# Shaping a minibinder against urease accessory protein UreF

The starting design is an 87-residue helical minibinder that lies against UreF from Eubacteriales, a protein that helps urease mature.

Target sequence: MTNKNQLFYLMQIAGGTFPSGGFSQSWGLETYVSCGKVADEQSFVEFAETYLESTLALCEGPIMCRAYELSRDWDSERIKELEELSCAVKVTKESRESSVRMGKAFMRIMADITEDEKLPQVKKLCGPEGITYPVIYGLVCGRVGLDMENAMESFVFSTVNALVQSAVKLIPLGNKQAQKILLELYPTMEKTVRKGLETPVSEISNFCPGIDIASIAHESLPTRLYMS

Starting binder sequence: EESLLDKLFKIDRTPNLADQIKILKEILRKSGGSDNDIVLEILDRYERYRREHPKNSDPFDEEIINFFKEARDLVEDFLEDVLREFE

A model of the two together, with the target as the first chain:
Amino acid sequence: MTNKNQLFYLMQIAGGTFPSGGFSQSWGLETYVSCGKVADEQSFVEFAETYLESTLALCEGPIMCRAYELSRDWDSERIKELEELSCAVKVTKESRESSVRMGKAFMRIMADITEDEKLPQVKKLCGPEGITYPVIYGLVCGRVGLDMENAMESFVFSTVNALVQSAVKLIPLGNKQAQKILLELYPTMEKTVRKGLETPVSEISNFCPGIDIASIAHESLPTRLYMS
Amino acid sequence: EESLLDKLFKIDRTPNLADQIKILKEILRKSGGSDNDIVLEILDRYERYRREHPKNSDPFDEEIINFFKEARDLVEDFLEDVLREFE
């Protein structure tokens, strides 16, 4: 894939209008806003950096990168095993269901529009339960021939951009302030990309009790804007 | 005193897993209780897993995946109980 076509593709799949359902997810943010722990730019940036450096860098990112690698020669047995691991390391029911919901949406669209011969096999490999988002994101990027580092950058950007847009809806942040925050997060996003690229499957971890308890508490919030 | 979310969020921000586990173990030992003992055992097993399986083991071994599934369910149940007590 040419560098120019690669950029168009990345902007398409990582863009905020891509119908993966990411706009409905808050990754624990709504709970933290509801209890007053995230209320302004500074507290939001602290939350976002924590998510970037923990769950995204050590769990979701590495899973996406390892799925990318397995998609090149389509190691179907290892793909199934990686999906089982991806589910196993997601502590809360809400986080698992959210990841599968986004993964199903992404797979449905991308299998159709790429016309790839392998992607349709995912339903058979993973069964009716579906596939988690980081796994299918990595599989698609590898099948279409995107550069792995660029794919990982797009994965991190799409997640952080969605989180920033959720913040605009949940706390008093302006759209200009949101763009400034996104730019401010670039150095942390670059660290997250590097960590995801280098972390082997054996070192994948999701030890985030604060984010996990926020996810559990989210289901019982009296008013909710987000599914998760 | 700090809220539960503040204490747990500080653990999330701790830069390495070994220190994260150490801090959580200290919190659990100070508070006491039988449910804390279950989580402490899980953390001990996870630390042993990290020492004995990190680089050269097959990370997709069925025993390892089943451990993660068991551990996640027990930790989720524990966090639900903690949330109910400190809301």

In helix 1, binder L5, L8 and I11 cover parts of the target stretch from F207 to I213. Binder D12 hydrogen-bonds to the backbone of target G210 and I211, while binder D6 and R13 form salt bridges with target K37 and E46. Helices 2 and 3 gather around target F207, and the binder loop carrying F60 reaches target R78, E81, L82 and V201. Helix 4 runs from target L85 and A88, past V91, to I213 and I216.

All structures and effects on binding described here come from a prediction model, not from measurement. Each mutant is made from, and compared with, the incumbent, meaning the design that leads at that point.

## Q20→L

What happens when leucine replaces glutamine in helix 2? Predicted binding is reduced. Binder Q20 lies against target F207 and hydrogen-bonds to its backbone. The mutant cannot be placed reliably, so its contacts are unknown, but a leucine side chain cannot form hydrogen bonds, which may account for the loss. The starting design remains the incumbent.

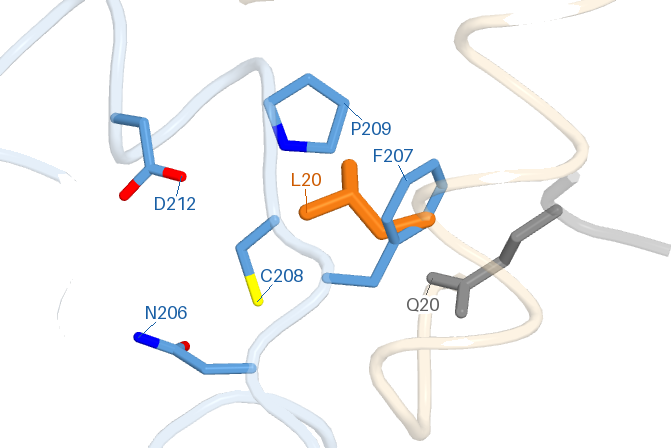
Q20→L, laid onto the earlier design's pose near target F207, C208 and P209, with the old side chain gray, the new one orange and target residues blue. Only one of the repeated predictions is pictured each time, with dashes for its possible hydrogen bonds; the text follows the consensus of the predictions, so the two can differ.

## L79→I

How does swapping leucine for its isomer in helix 4 fare? The calculation strongly disfavors it. Binder L79 rests against target I213 and I216, and the mutant has no dependable pose. Isoleucine is just as hydrophobic but branches at the β-carbon, close to the backbone, so it may fit this surface or the helix less well. L79 stays.

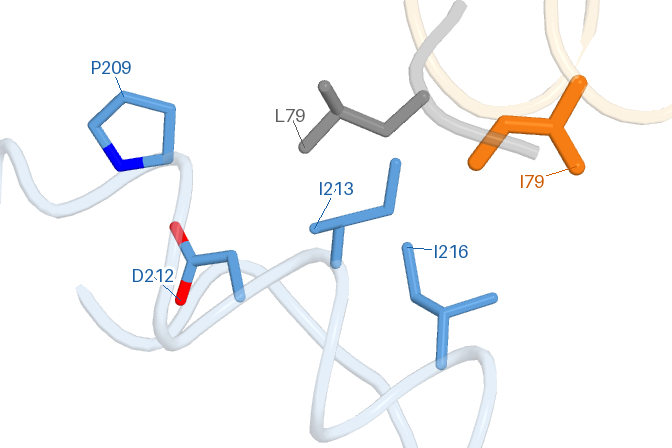
L79→I, laid onto the earlier design's pose near target P209, D212, I213 and I216.

## E80→D

Does it matter if this helix 4 acid is shortened? It does: the mutant is predicted to bind worse. Binder E80 leans on target I216, whereas the model is unsure how the mutant sits. Aspartate keeps the charge but offers less hydrocarbon to an isoleucine and is a poorer helix former, and either could contribute. The edit is dropped.

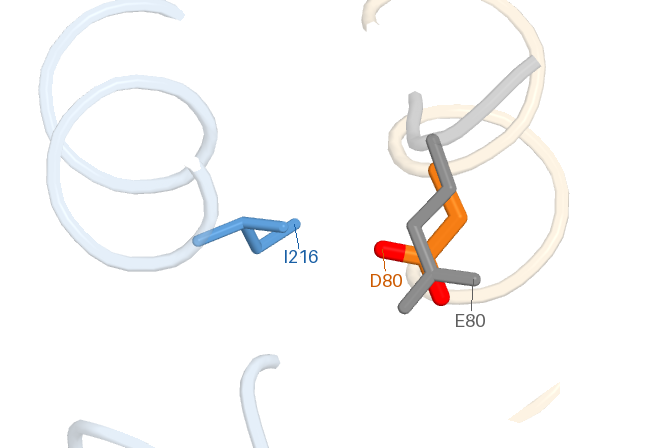
E80→D beside target I216.

## K69→E

What does a charge reversal in helix 4 do? By the model, it makes the design less likely to bind. Binder K69 touches target A88, and no trustworthy pose emerges with glutamate. Target E84 is nearby, so repulsion between the acids is a plausible cause. K69 is retained.

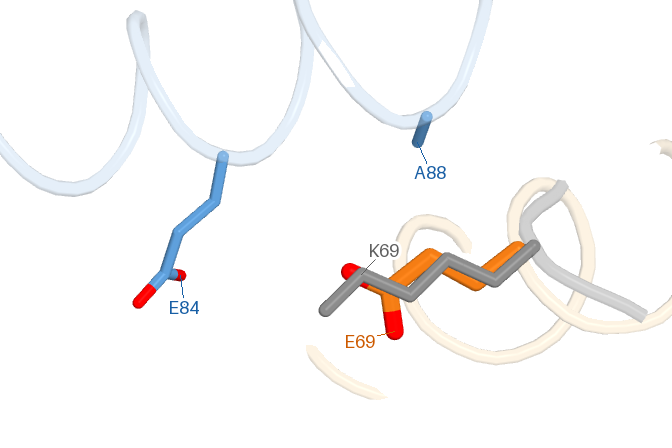
K69→E near target E84 and A88.

## L8→W

What comes of putting tryptophan in helix 1? The edit is predicted to be neutral. Binder W8 meets target P209 just as L8 does, and elsewhere binder I65 gains contact with target L85. There seems to be room for a large ring here, but no reward for it. The incumbent keeps L8.

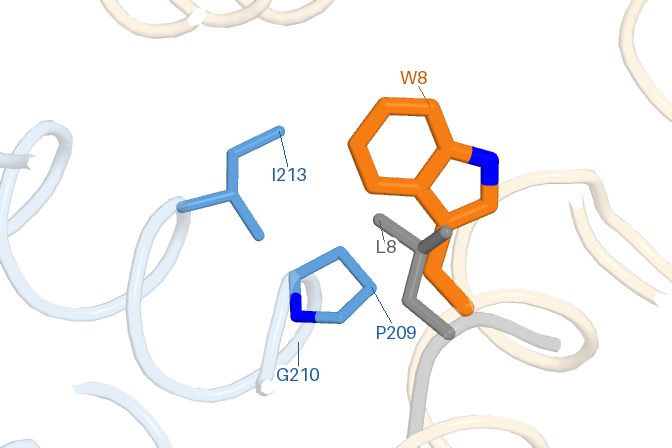
L8→W near target P209, G210 and I213.

## L74→V

How does the model respond to a smaller hydrophobic residue at position 74 of helix 4? Predicted binding is greatly improved. Neither leucine nor valine here makes lasting contact with the target. Elsewhere, binder L79 gains target P209, while binder R13 loses its salt bridge to target E46 and binder L83 loses target I213.

These shifts do not readily explain so large a gain. Valine may alter the binder's internal packing and so the seating of helix 4. This mutant becomes the incumbent, and V74 is carried forward.

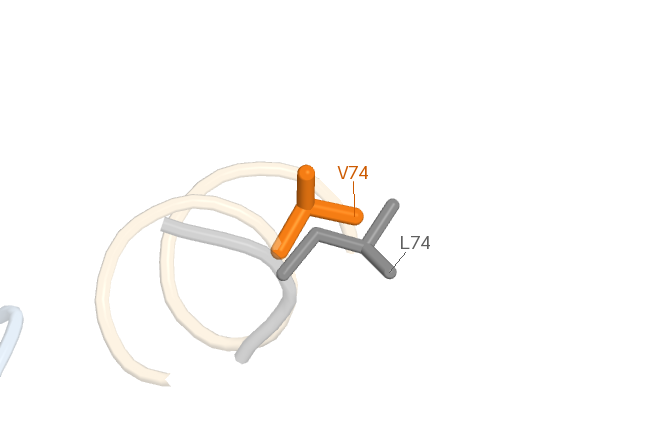
L74→V, with no target residue close enough to be drawn.

## I65→H

What is the effect of histidine at position 65 in helix 4? The mutant is predicted to bind much worse. Binder I65 only grazes target E81, E84 and A88, while H65 settles against E81 and L85, and the salt bridge from binder R13 to target E46 returns. However, binder F9, K69 and E76 lose target I213, A88 and V91, respectively. The polar ring may win its local contact by disturbing the wider fit. I65 stays.

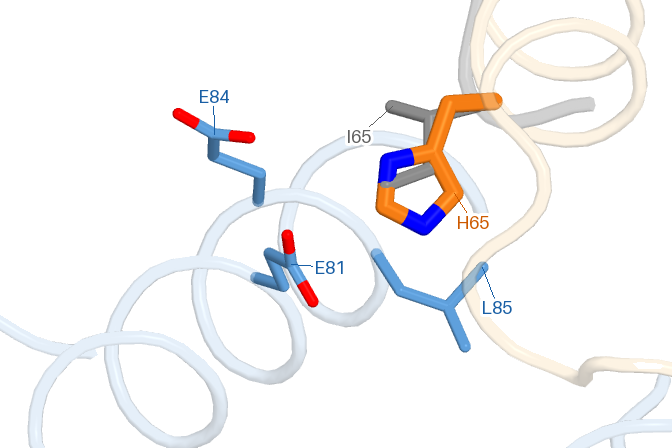
I65→H near target E81, E84 and L85.

## I21→R

What follows when arginine replaces isoleucine in helix 2? The edit is predicted to be highly deleterious. Binder I21 belongs to the hydrophobic cluster around target F207, and the model finds no convincing placement for the mutant. A long, charged side chain probably suits that greasy pocket poorly. The incumbent stands.

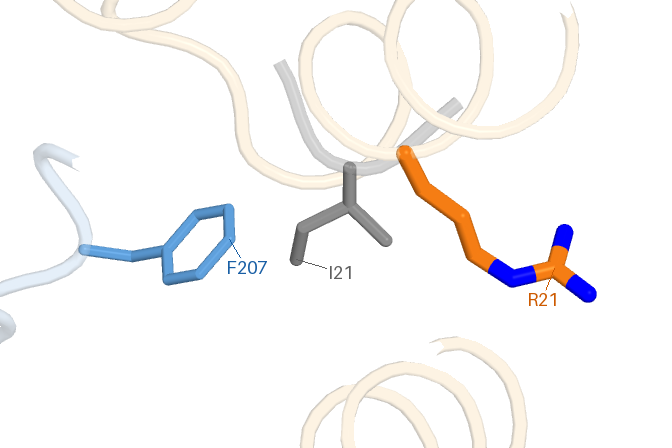
I21→R beside target F207.

## Q20→K

How does lysine fare at position 20? The calculation favors it. Like glutamine, binder K20 lies against target F207 and hydrogen-bonds to its backbone, so the contacts alone do not explain the gain. Lysine's hydrocarbon stem can cover the ring while its charged tip may bond more strongly to a backbone carbonyl. Together with the leucine result, this suggests that the position needs a hydrogen-bond donor. The new incumbent carries L74→V/Q20→K.

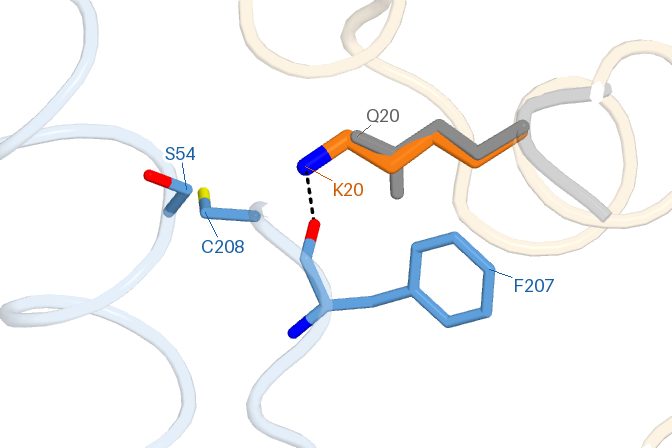
Q20→K near target S54, F207 and C208.

## L5→H

What does histidine do near the start of helix 1? The model finds this mutant far less likely to bind. Binder L5 touches target I213, whereas H5 has no consistent partner on the target. A polar ring may be a poor match for this hydrophobic edge of the interface. The edit is discarded.

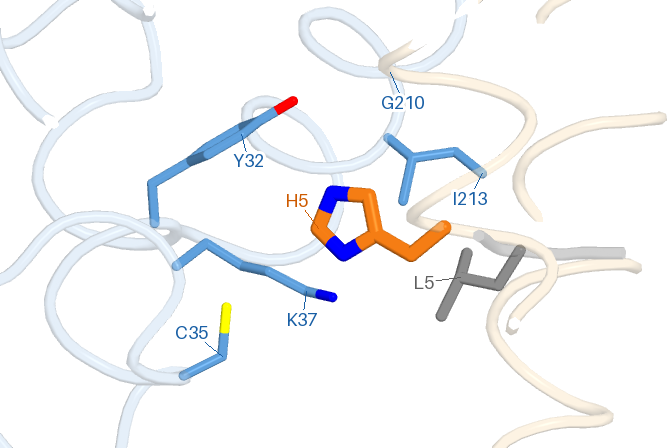
L5→H near target Y32, K37, G210 and I213.

## V75→I

Does a slightly larger side chain at position 75 of helix 4 change anything? Predicted binding is essentially unchanged. Binder V75 and I75 both sit against target V91. Both are hydrophobic and β-branched, and the extra carbon finds no new partner. V75 remains.

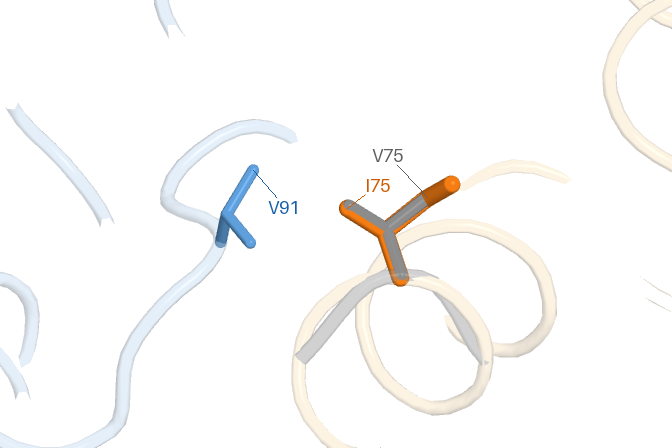
V75→I beside target V91.

## E2→P

What happens with proline at the binder's N-terminus? The calculation is indifferent to it. Neither E2 nor P2 engages the target persistently. The position precedes helix 1, where proline's rigid backbone probably disrupts little. The incumbent keeps E2.

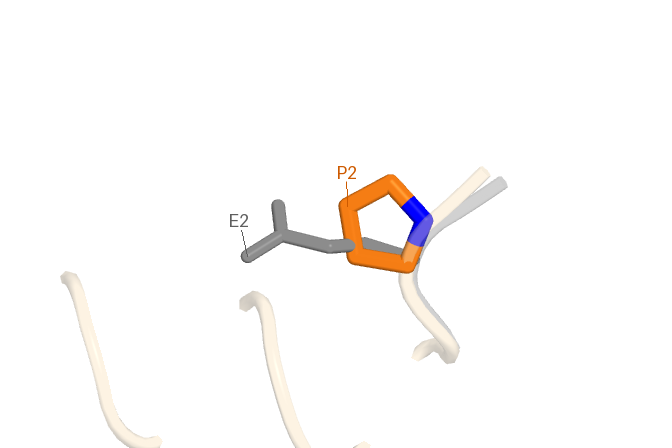
E2→P, with no target residue near enough to be drawn.

## L5→I

How does isoleucine compare with leucine at position 5? The mutant is predicted to bind about as well. Binder I5 gives up the steady contact that L5 makes with target I213, just as histidine does. Losing that contact therefore cannot by itself explain the histidine penalty, and nonpolar character seems to matter more. L5 is kept.

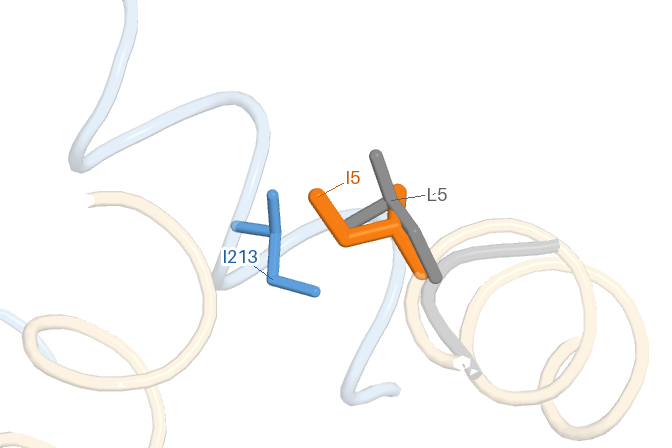
L5→I beside target I213.

## I21→N

What about a small, uncharged polar residue at position 21? Predicted binding is sharply reduced. Binder N21 only brushes target F207, against which I21 fits closely. Elsewhere, binder K55 gains target P200, and target I213 trades binder L79 for V82 and L83, suggesting a shifted fit. With arginine and asparagine both heavily penalized, the pocket appears to need a hydrophobic wall. I21 stays.

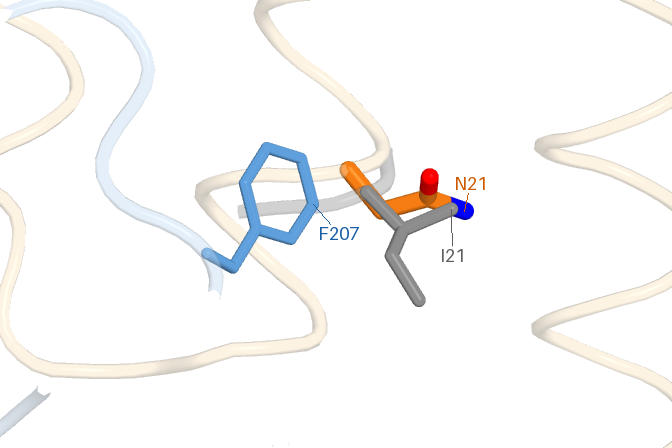
I21→N beside target F207.

## F60→L

What is the result of replacing the loop's phenylalanine with leucine? The predicted effect is neutral. Binder F60 touches target R78, E81, L82 and V201. L60 keeps E81 and V201 and exchanges the others for L85, while binder I65 picks up target E81. This patch seems to accept either aromatic or aliphatic bulk. The incumbent retains F60.

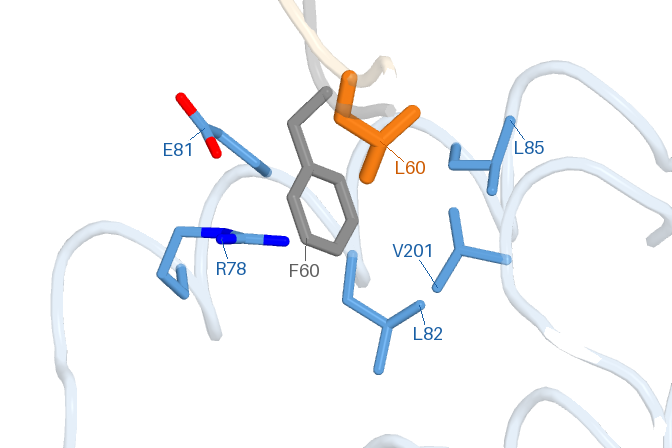
F60→L among target R78, E81, L82, L85 and V201.

## L79→V

How does valine fare at position 79? The model predicts much worse binding. In the incumbent, binder L79 reaches target P209, D212 and I213, whereas V79 contacts I213 and I216. Helix 1 also changes partners: binder L5 leaves target I213 for Y32 and G210, binder F9 loses target K37 and G210, and binder D6 gains packing against K37.

Both β-branched replacements carry large predicted penalties, so leucine's shape probably matters beyond its hydrophobicity. L79 is retained.

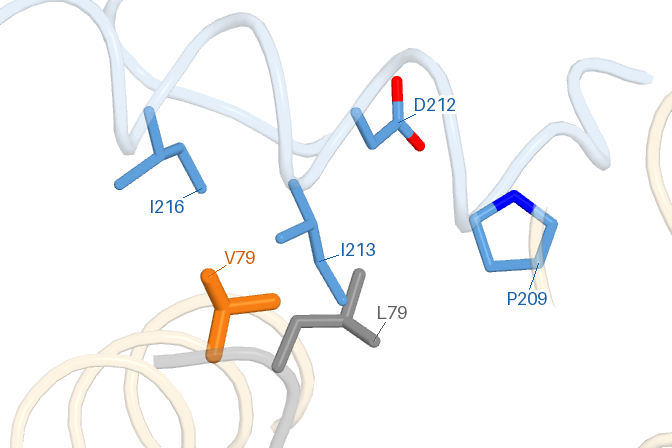
L79→V near target P209, D212, I213 and I216.

## The resulting design

The best design overall carries Q20→K/L74→V. It is predicted to bind far better than the start, and its modelled interface is confident.

Final binder sequence: EESLLDKLFKIDRTPNLADKIKILKEILRKSGGSDNDIVLEILDRYERYRREHPKNSDPFDEEIINFFKEARDVVEDFLEDVLREFE

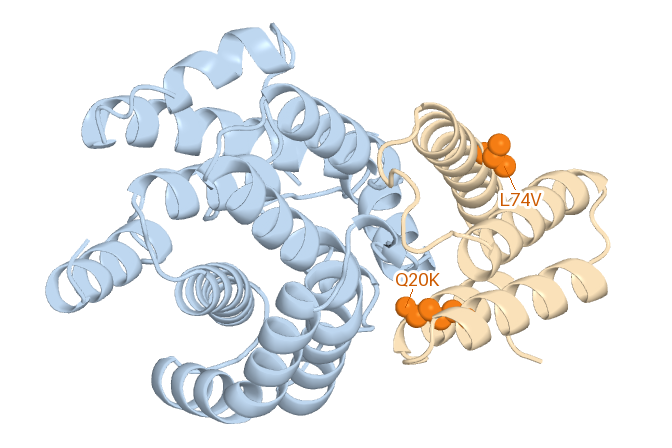
The whole final complex, with the target pale blue, the binder pale orange and the side chains changed by Q20→K/L74→V as orange spheres.

## What UreF wants from a binder

The predictions favor a hydrophobic pocket for target F207, lined by binder I11, L17, I21, L24 and L43. Position 21 should stay nonpolar, while position 20 does best with lysine, which can both cover the ring and hydrogen-bond to the backbone.

Along target P209 to I216, they favor leucine at binder position 79, glutamate over aspartate at 80, and leucine or isoleucine at 5. Near target L85 and A88, they prefer binder I65 and K69 to the alternatives tried. Valine is strongly preferred to leucine at 74, apparently for indirect reasons. Binder positions 8, 60 and 75 tolerate the hydrophobic swaps tried, and position 2 tolerates proline.

The final model also features salt bridges from binder D6, R13 and D58 to target K37, E46 and R78, backbone hydrogen bonds made by binder D12, Y49, R50, R72 and E76, and hydrophobic cover from binder F9 and F68. No mutant tests these positions.

On the binder, the predictions argue against polar or charged residues at 21, histidine at 5 or 65, β-branching at 79, aspartate at 80, glutamate at 69, and a side chain at 20 that cannot donate a hydrogen bond.